Mutational analysis of a minibinder against a right-handed beta helix protein

The target is a right-handed beta helix domain-containing protein from Pseudonocardiaceae, possibly represented here by a single domain.

Target sequence: MNLTADAEFQITERGAVIDGKDIRGCVSIKADNVKIKRSRIRCESYFPIRVYEGFRNAVIEDTEIDGLNSGTTNAAVGFEYYTLRRVNIHSLGEGPHMGADVLIEDSYVHDLASCDICHNDAIQSSGARNVVLRHNTFINDATGKNAVVRIATEQGDSRNFLVADNLLAGGNFAVQVRSQGNGFPVGVRVLNNRIVPTWRFGPFDVTDGRIEASGNFRDDTLAPLSAE

Starting binder sequence: MEKFSKYGDKEDAKIIEKYYNLISKNKSGIKKFLEKIEKLSKKELKKLRKIVDKFLVKAFKKDANPEEIKLLNFLKYLDFQIDIELHE

Modelled complex:
Amino acid sequence: MNLTADAEFQITERGAVIDGKDIRGCVSIKADNVKIKRSRIRCESYFPIRVYEGFRNAVIEDTEIDGLNSGTTNAAVGFEYYTLRRVNIHSLGEGPHMGADVLIEDSYVHDLASCDICHNDAIQSSGARNVVLRHNTFINDATGKNAVVRIATEQGDSRNFLVADNLLAGGNFAVQVRSQGNGFPVGVRVLNNRIVPTWRFGPFDVTDGRIEASGNFRDDTLAPLSAE
Amino acid sequence: MEKFSKYGDKEDAKIIEKYYNLISKNKSGIKKFLEKIEKLSKKELKKLRKIVDKFLVKAFKKDANPEEIKLLNFLKYLDFQIDIELHE
């Protein structure tokens, strides 16, 4: 198999605006206040869009992120201090990775790539604070599906997550919240979501602590779902 | 080759490397890997998960190079398969 390495496009100018571009490659954000809008990123490497450490206030909106069916994706967008609005994310192994101060709204994660050694999450965190996921559609029906939304603590503690008004479908679990090295996530609120009953093991996997979950319903019957 | 020893205890790293070497050799190794996981008792799976969790904490970093990302992804895959077996 002959894979061509994707080109890396570095954004290094503060306040740069990428508008109306079709990028065959991966984007590295190395400046504050970068905006990507009305664009398409076609990247089959680990990080289609990566906000590097130390940079803040990235905004991606009205943009498509296409992983070209690569199972190698480690995060569609990584890692912190970014906003996604109306972003269409597909054909990749892993959706966005949530770090500190992440807002994702009105966005769509779907058609995750399947592979023999994949362990897909539509969206995940390994340590974050002040995360809002609202009014999104997240779908994980890959053969290696793990969670639709995974919140854990491998990189550090996790606190203050709002998961509200989303449509969640698939996974082994729709919402997985677990301690994994740095305590159990604190202040996790899972509110007013619709959950399609295509999970393998259950809509919730909350094993080492408690979350606030209310107003969540099976999407087909509207029966209430509990994290208990 | 001790790929995982930088993430934790040497004895634990040897355990993880046995699983890694099954997959890294060829595609038929995935079947042997899954069969090995399937044979573990729940007690053995929980013990292995504790080992993997410690290594994940060290391997999860934002500035990982490509080789470190491969090792991280394997640790995540091993954790994933343990989790499946514990729910079966």

All structures and binding effects described here are computed, and none is measured.

1. The first variant applies K61L/K76H to the starting binder. K61, in a loop, grazes target Q155, and K76, in helix 4, lies against target H119. The variant is a better predicted binder and becomes the template, the running best on which further mutations are made. L61 nestles against target F47, N74 and F79, while H76 keeps H119 and adds target E154. Leucine plausibly suits that aromatic patch better than a charged lysine, although the two mutations are not tested separately.

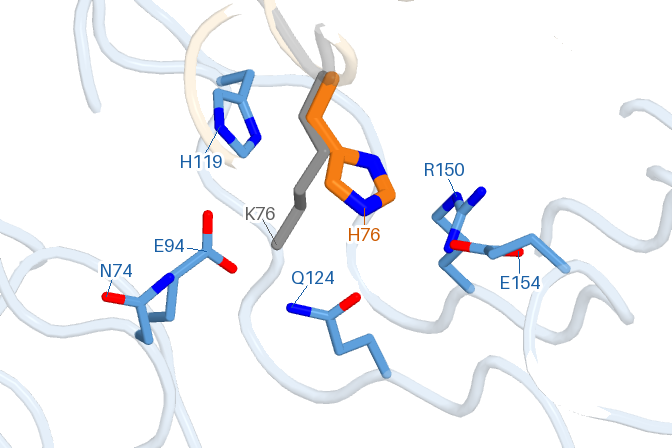
K76H near target H119 and E154, with the old side chain gray, the new one orange and target residues blue. Each close-up shows one of several predicted models, with close polar atoms joined by dashes; some don't hold up in repeat predictions, and the text doesn't count them.

2. D53T/L56K/F60V/I69A alters two helix 3 residues, D53, which hydrogen-bonds to target Q180, and the lightly engaged L56. F60 contacts target Q155, and I69 target Y46 and F47. The modelled interface deteriorates. K56 forms a salt bridge with target E154 but approaches the like-charged R150. T53 loses the hydrogen bond, V60 only skims Q155, and A69 gives up F47, so lost contacts may outweigh the new ion pair.

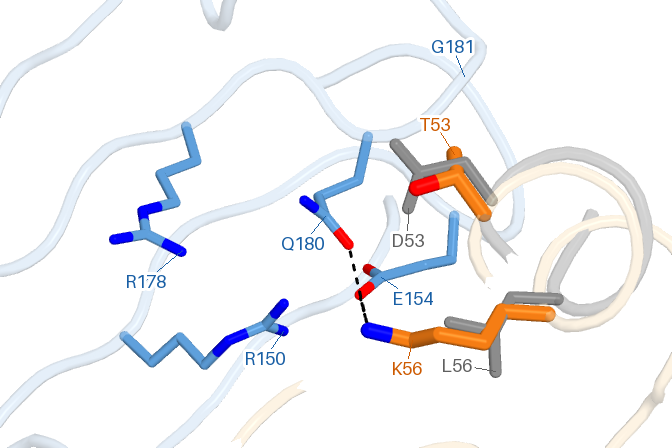
L56K and D53T with target R150, E154, R178 and Q180.

3. In V57I/D83A, the original valine rests on target G181, and the aspartate hydrogen-bonds to target Q176 near the like-charged D205. This variant underperforms in silico by a wide margin. No reliable binding pose emerges, so there are no new contacts to explain the result or assign it to either mutation.

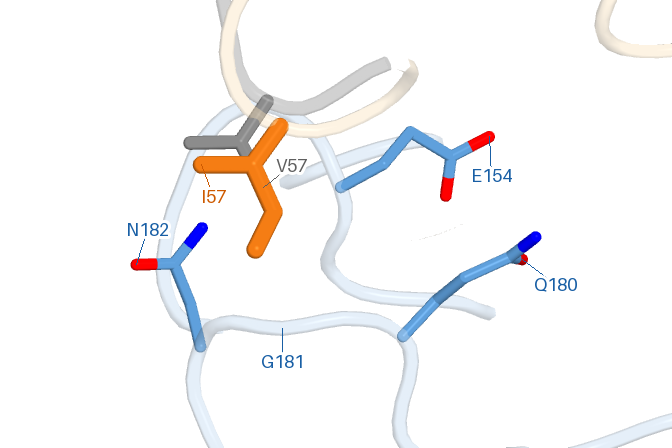
V57I beside target Q180, G181 and N182.

4. R49Q/A59Q/I69Y/F80G replaces R49, close to the like-charged target R178, A59, with a backbone hydrogen bond to target Q155, and I69, on target Y46 and F47. F80 sits against target H119, G144, K145 and N146. The result is a poorer predicted binder. Q59 keeps the backbone bond and Y69 adds target N74, but G80 retains only a faint contact with H119. Removing the phenyl ring is the likeliest cost.

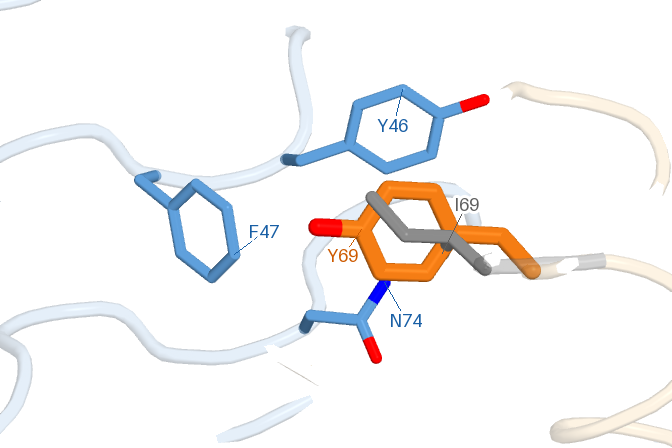
I69Y with target Y46, F47 and N74.

5. The next variant is K25H/A59S/D79R/I84F. Binder K25 has no stable target contact, and A59 bonds through the backbone to target Q155. Binder D79 pairs with target R178 and hydrogen-bonds to Q180, while I84 leans on target F201. The modelled interface deteriorates sharply, and the binder cannot be placed with confidence. Turning the acidic partner of R178 into another arginine could cause repulsion, though the other mutations may contribute.

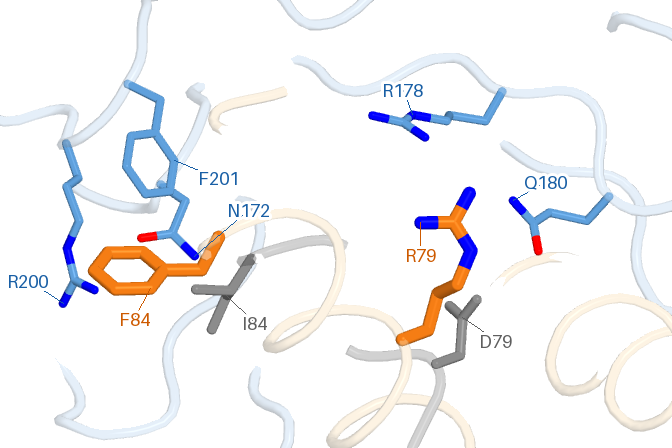
I84F and D79R with target R178, Q180 and F201.

6. K58E/F80Y/H87N/E88L changes K58, which makes no lasting contact, and F80, at target H119 and G144–N146. It also changes H87, against target F173 and F201, and E88, salt-bridged to target R200. The variant is a far poorer predicted binder. Its pose is too uncertain to interpret, and the cause remains open.

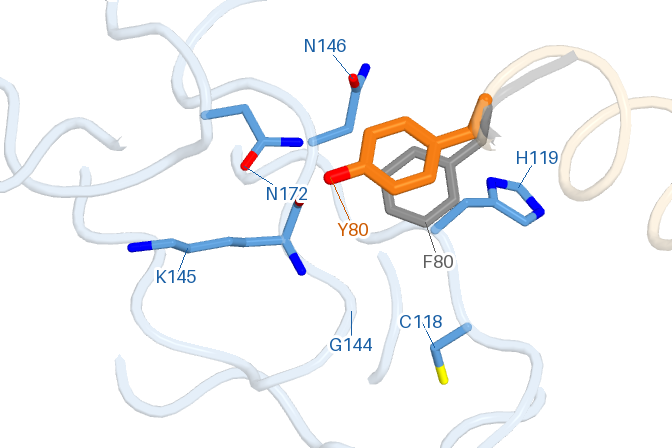
F80Y, with the variant superimposed on the template's pose, near target H119 and G144–N146.

7. K27V/I30V/H76L/D83Q affects the unengaged K27, I30 at target D116 and I117, H76 at target H119 and E154, and D83, bonded to target Q176. In silico, it underperforms severely. Q83 hydrogen-bonds to target N146 and Q176, but V30 loses I117, L76 loses E154, and binder D79 no longer bonds to target Q180. These scattered losses may add up.

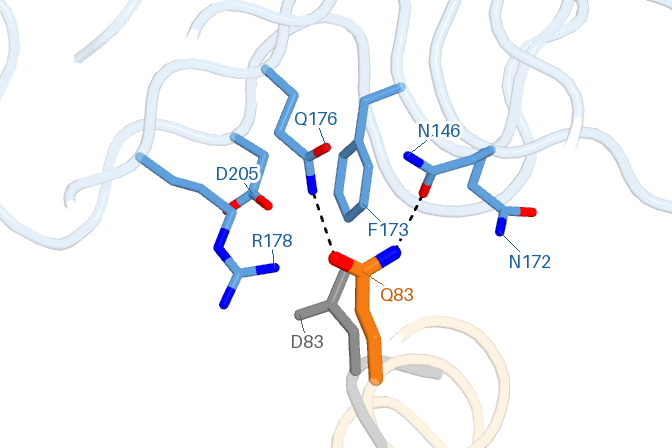
D83Q with target N146, Q176, R178 and D205.

8. D63E/F80Y lengthens a loop aspartate near the like-charged target E53 and adds a hydroxyl to the ring lying against target H119 and G144–N146. Predicted binding is essentially unchanged, and the template stays. E63 remains near the same negative charge. Y80 preserves the ring contacts and hydrogen-bonds to the backbone of target G144 and K145. Tyrosine thus appears tolerated and is unlikely to explain variant 6 alone.

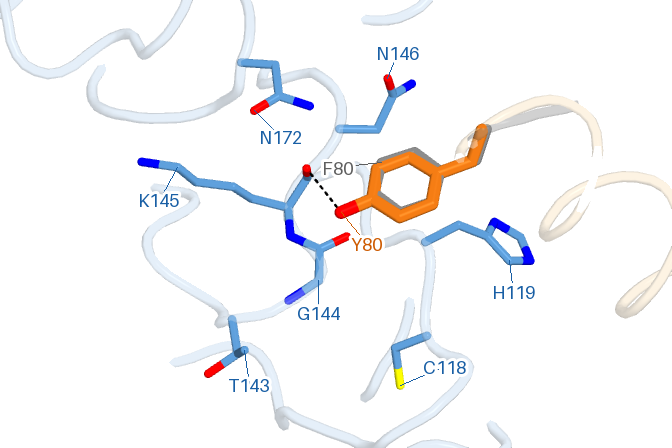
F80Y with target H119, G144, K145 and N146.

9. K25I/R49K/D83E/E88D combines a mutation at the non-contacting K25 with three that conserve charge. R49 is near target R178, D83 bonds to target Q176, and E88 pairs with target R200. A much poorer predicted binder results. E83 forms a salt bridge with R178 as binder D79 loses its own, K49 still faces a like charge, and D88 has no steady partner. The longer acid at 83 may compete with D79 for the arginine.

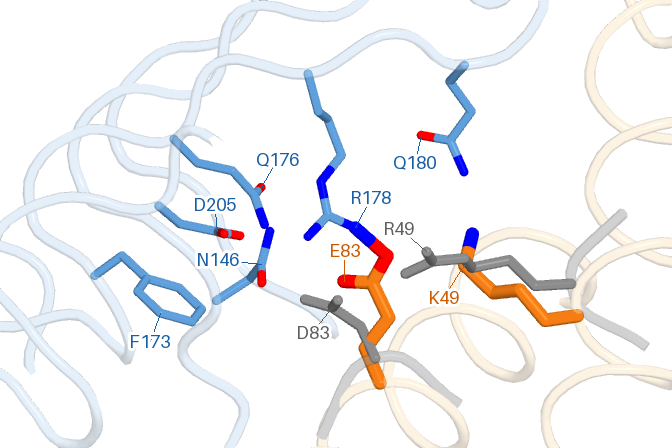
D83E and R49K with target Q176, R178 and D205.

10. D53T/V57I/K62G/F80D replaces D53 at target Q180, V57 at target G181, K62, which brushes target E53 and E80, and F80 at target H119 and G144–N146. Here the modelled interface deteriorates greatly. T53 and I57 keep their partners, and G62 makes a backbone hydrogen bond to target R50. D80 hydrogen-bonds to target H119 but loses G144 and K145, suggesting that a small acid cannot stand in for a broad ring.

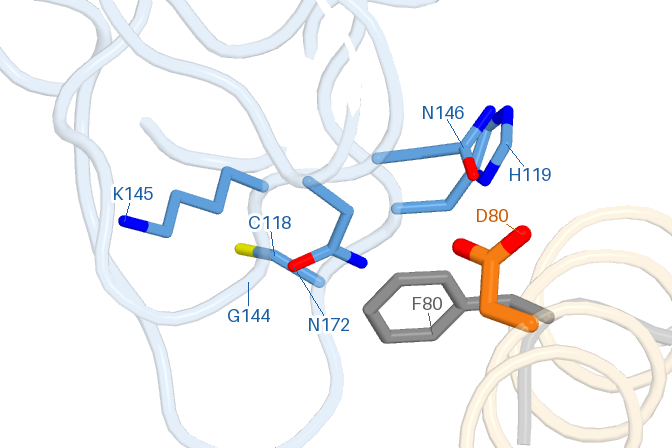
F80D with target H119 and G144–N146.

11. In L56V/N73L/H76S/F80M, L56 starts with only light contacts and N73 hydrogen-bonds to target N74. H76 and F80 both meet target H119, reaching E154 and G144–N146 respectively. The variant heavily underperforms in silico. L73 cannot make the side-chain hydrogen bond, S76 loses E154, and M80 loses K145. Binder V57, A59 and L61 also shed contacts, so the helix 4 mutations may disturb how the preceding loop sits.

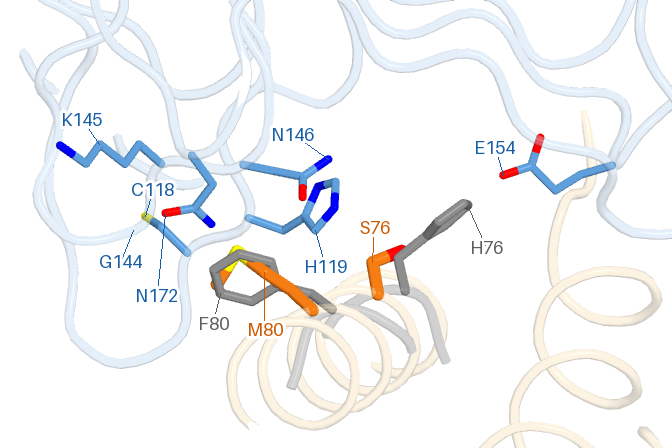
F80M and H76S with target H119, K145 and E154.

12. I69Y/N73Y/H76K/F80Y runs along helix 4, where I69 touches target Y46 and F47, N73 bonds to target N74, and H76 and F80 share target H119. It is a poorer predicted binder. Y73 and Y80 add hydrogen bonds to the target backbone, and K76 bonds to target Q124 but nears the like-charged R150. Binder A59 loses target Q155, and L61 loses target F79. Repulsion and this looser loop may offset the added bonds.

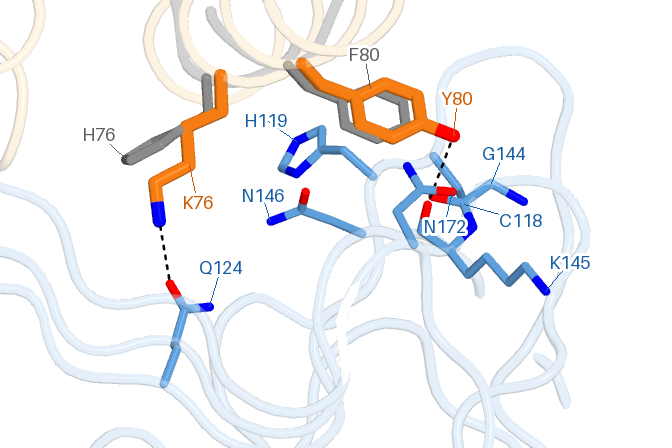
F80Y and H76K with target H119, Q124 and G144–N146.

13. F60Y/P66E/I69M/E88Q changes F60 at target Q155, P66 at the edge of target Y46, I69 at target Y46 and F47, and E88, paired with target R200. The variant outperforms the template in silico and replaces it. M69 contacts target Y46 and N74, E66 grazes target N2, L3 and Y46, Y60 only skims Q155, and Q88 has no stable partner. Flexible methionine may fit this surface well, but the contacts do not clearly explain the gain. The R200 salt bridge appears dispensable.

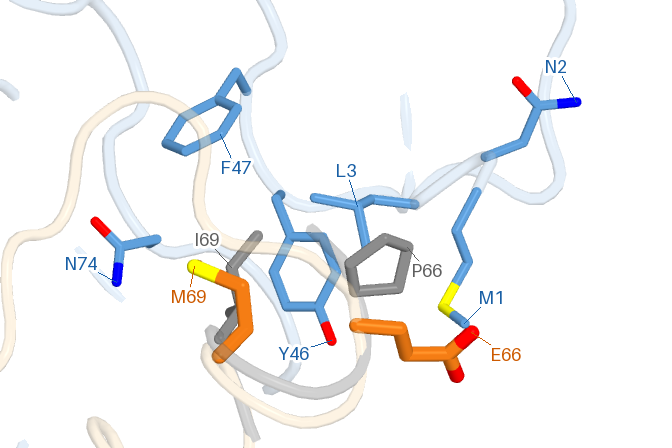
I69M and P66E with target N2, L3, Y46 and N74.

14. D83T/H87N replaces D83, bonded to target Q176, and H87, which lies against target F173 and F201 and now hydrogen-bonds to D205. The modelled interface neither improves nor deteriorates appreciably, and the template is retained. T83 touches target F173, and N87 keeps both aromatic partners. Relief of the repulsion between binder D83 and target D205 may balance the lost hydrogen bonds.

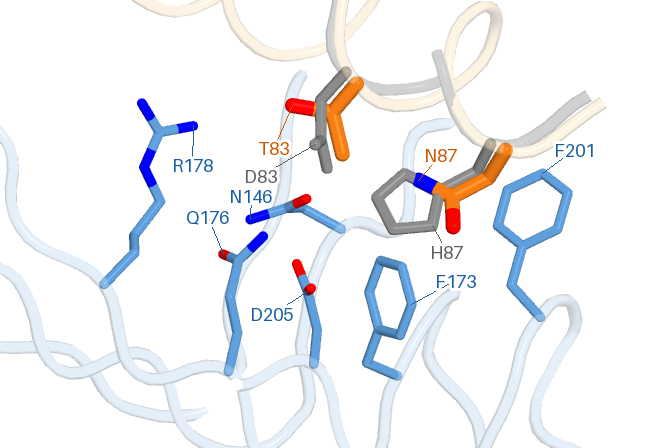
D83T and H87N with target F173, Q176, F201 and D205.

15. F80Y/Q88L alters the ring at target H119 and G144–N146 and the unengaged terminal glutamine. It performs about as well as the template in silico and is not carried forward. Y80 again bonds to the backbone of target G144 and K145, and L88 reaches target F201. The new contacts may merely repay the cost of burying a hydroxyl and ordering the terminus.

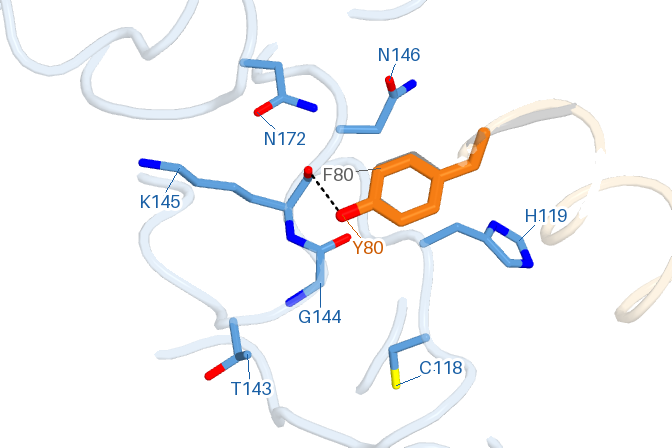
F80Y beside target H119, G144 and K145.

The best design is variant 13, which carries F60Y/K61L/P66E/I69M/K76H/E88Q relative to the start. It is a far better predicted binder than the starting design, with a confidently modelled interface.

Final binder sequence: MEKFSKYGDKEDAKIIEKYYNLISKNKSGIKKFLEKIEKLSKKELKKLRKIVDKFLVKAYLKDANEEEMKLLNFLHYLDFQIDIELHQ

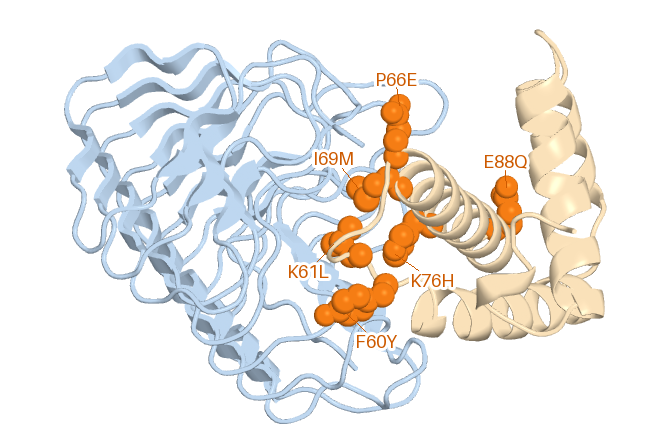
The final complex, with the target pale blue, the binder pale orange and side chains that differ from the start as orange spheres.

The predictions favor a binder anchored by helix 4 and the loop before it, although every variant combines mutations, so preferences at single positions are inferences. Binder position 80 suits an aromatic ring, phenylalanine or tyrosine, against target H119 and G144–N146. Glycine, aspartate and methionine appear there only in poorer predicted binders. Histidine is favored at binder 76, spanning target H119 and E154, with a polar asparagine at 73. Leucine at binder 61 and methionine at 69 cover the patch around target Y46, N74 and F79.

On the other side, the predictions favor keeping binder D53 and D79 facing target R178 and Q180, and I84 against target F201. Aspartate or threonine is acceptable at binder 83 and histidine or asparagine at 87, while 88 needs no charge. The changes to avoid are removing the ring at binder 80, placing positive charge near target R150 or R178, and adding hydrogen bonds at the expense of the binder loop's contacts with target F79 and Q155.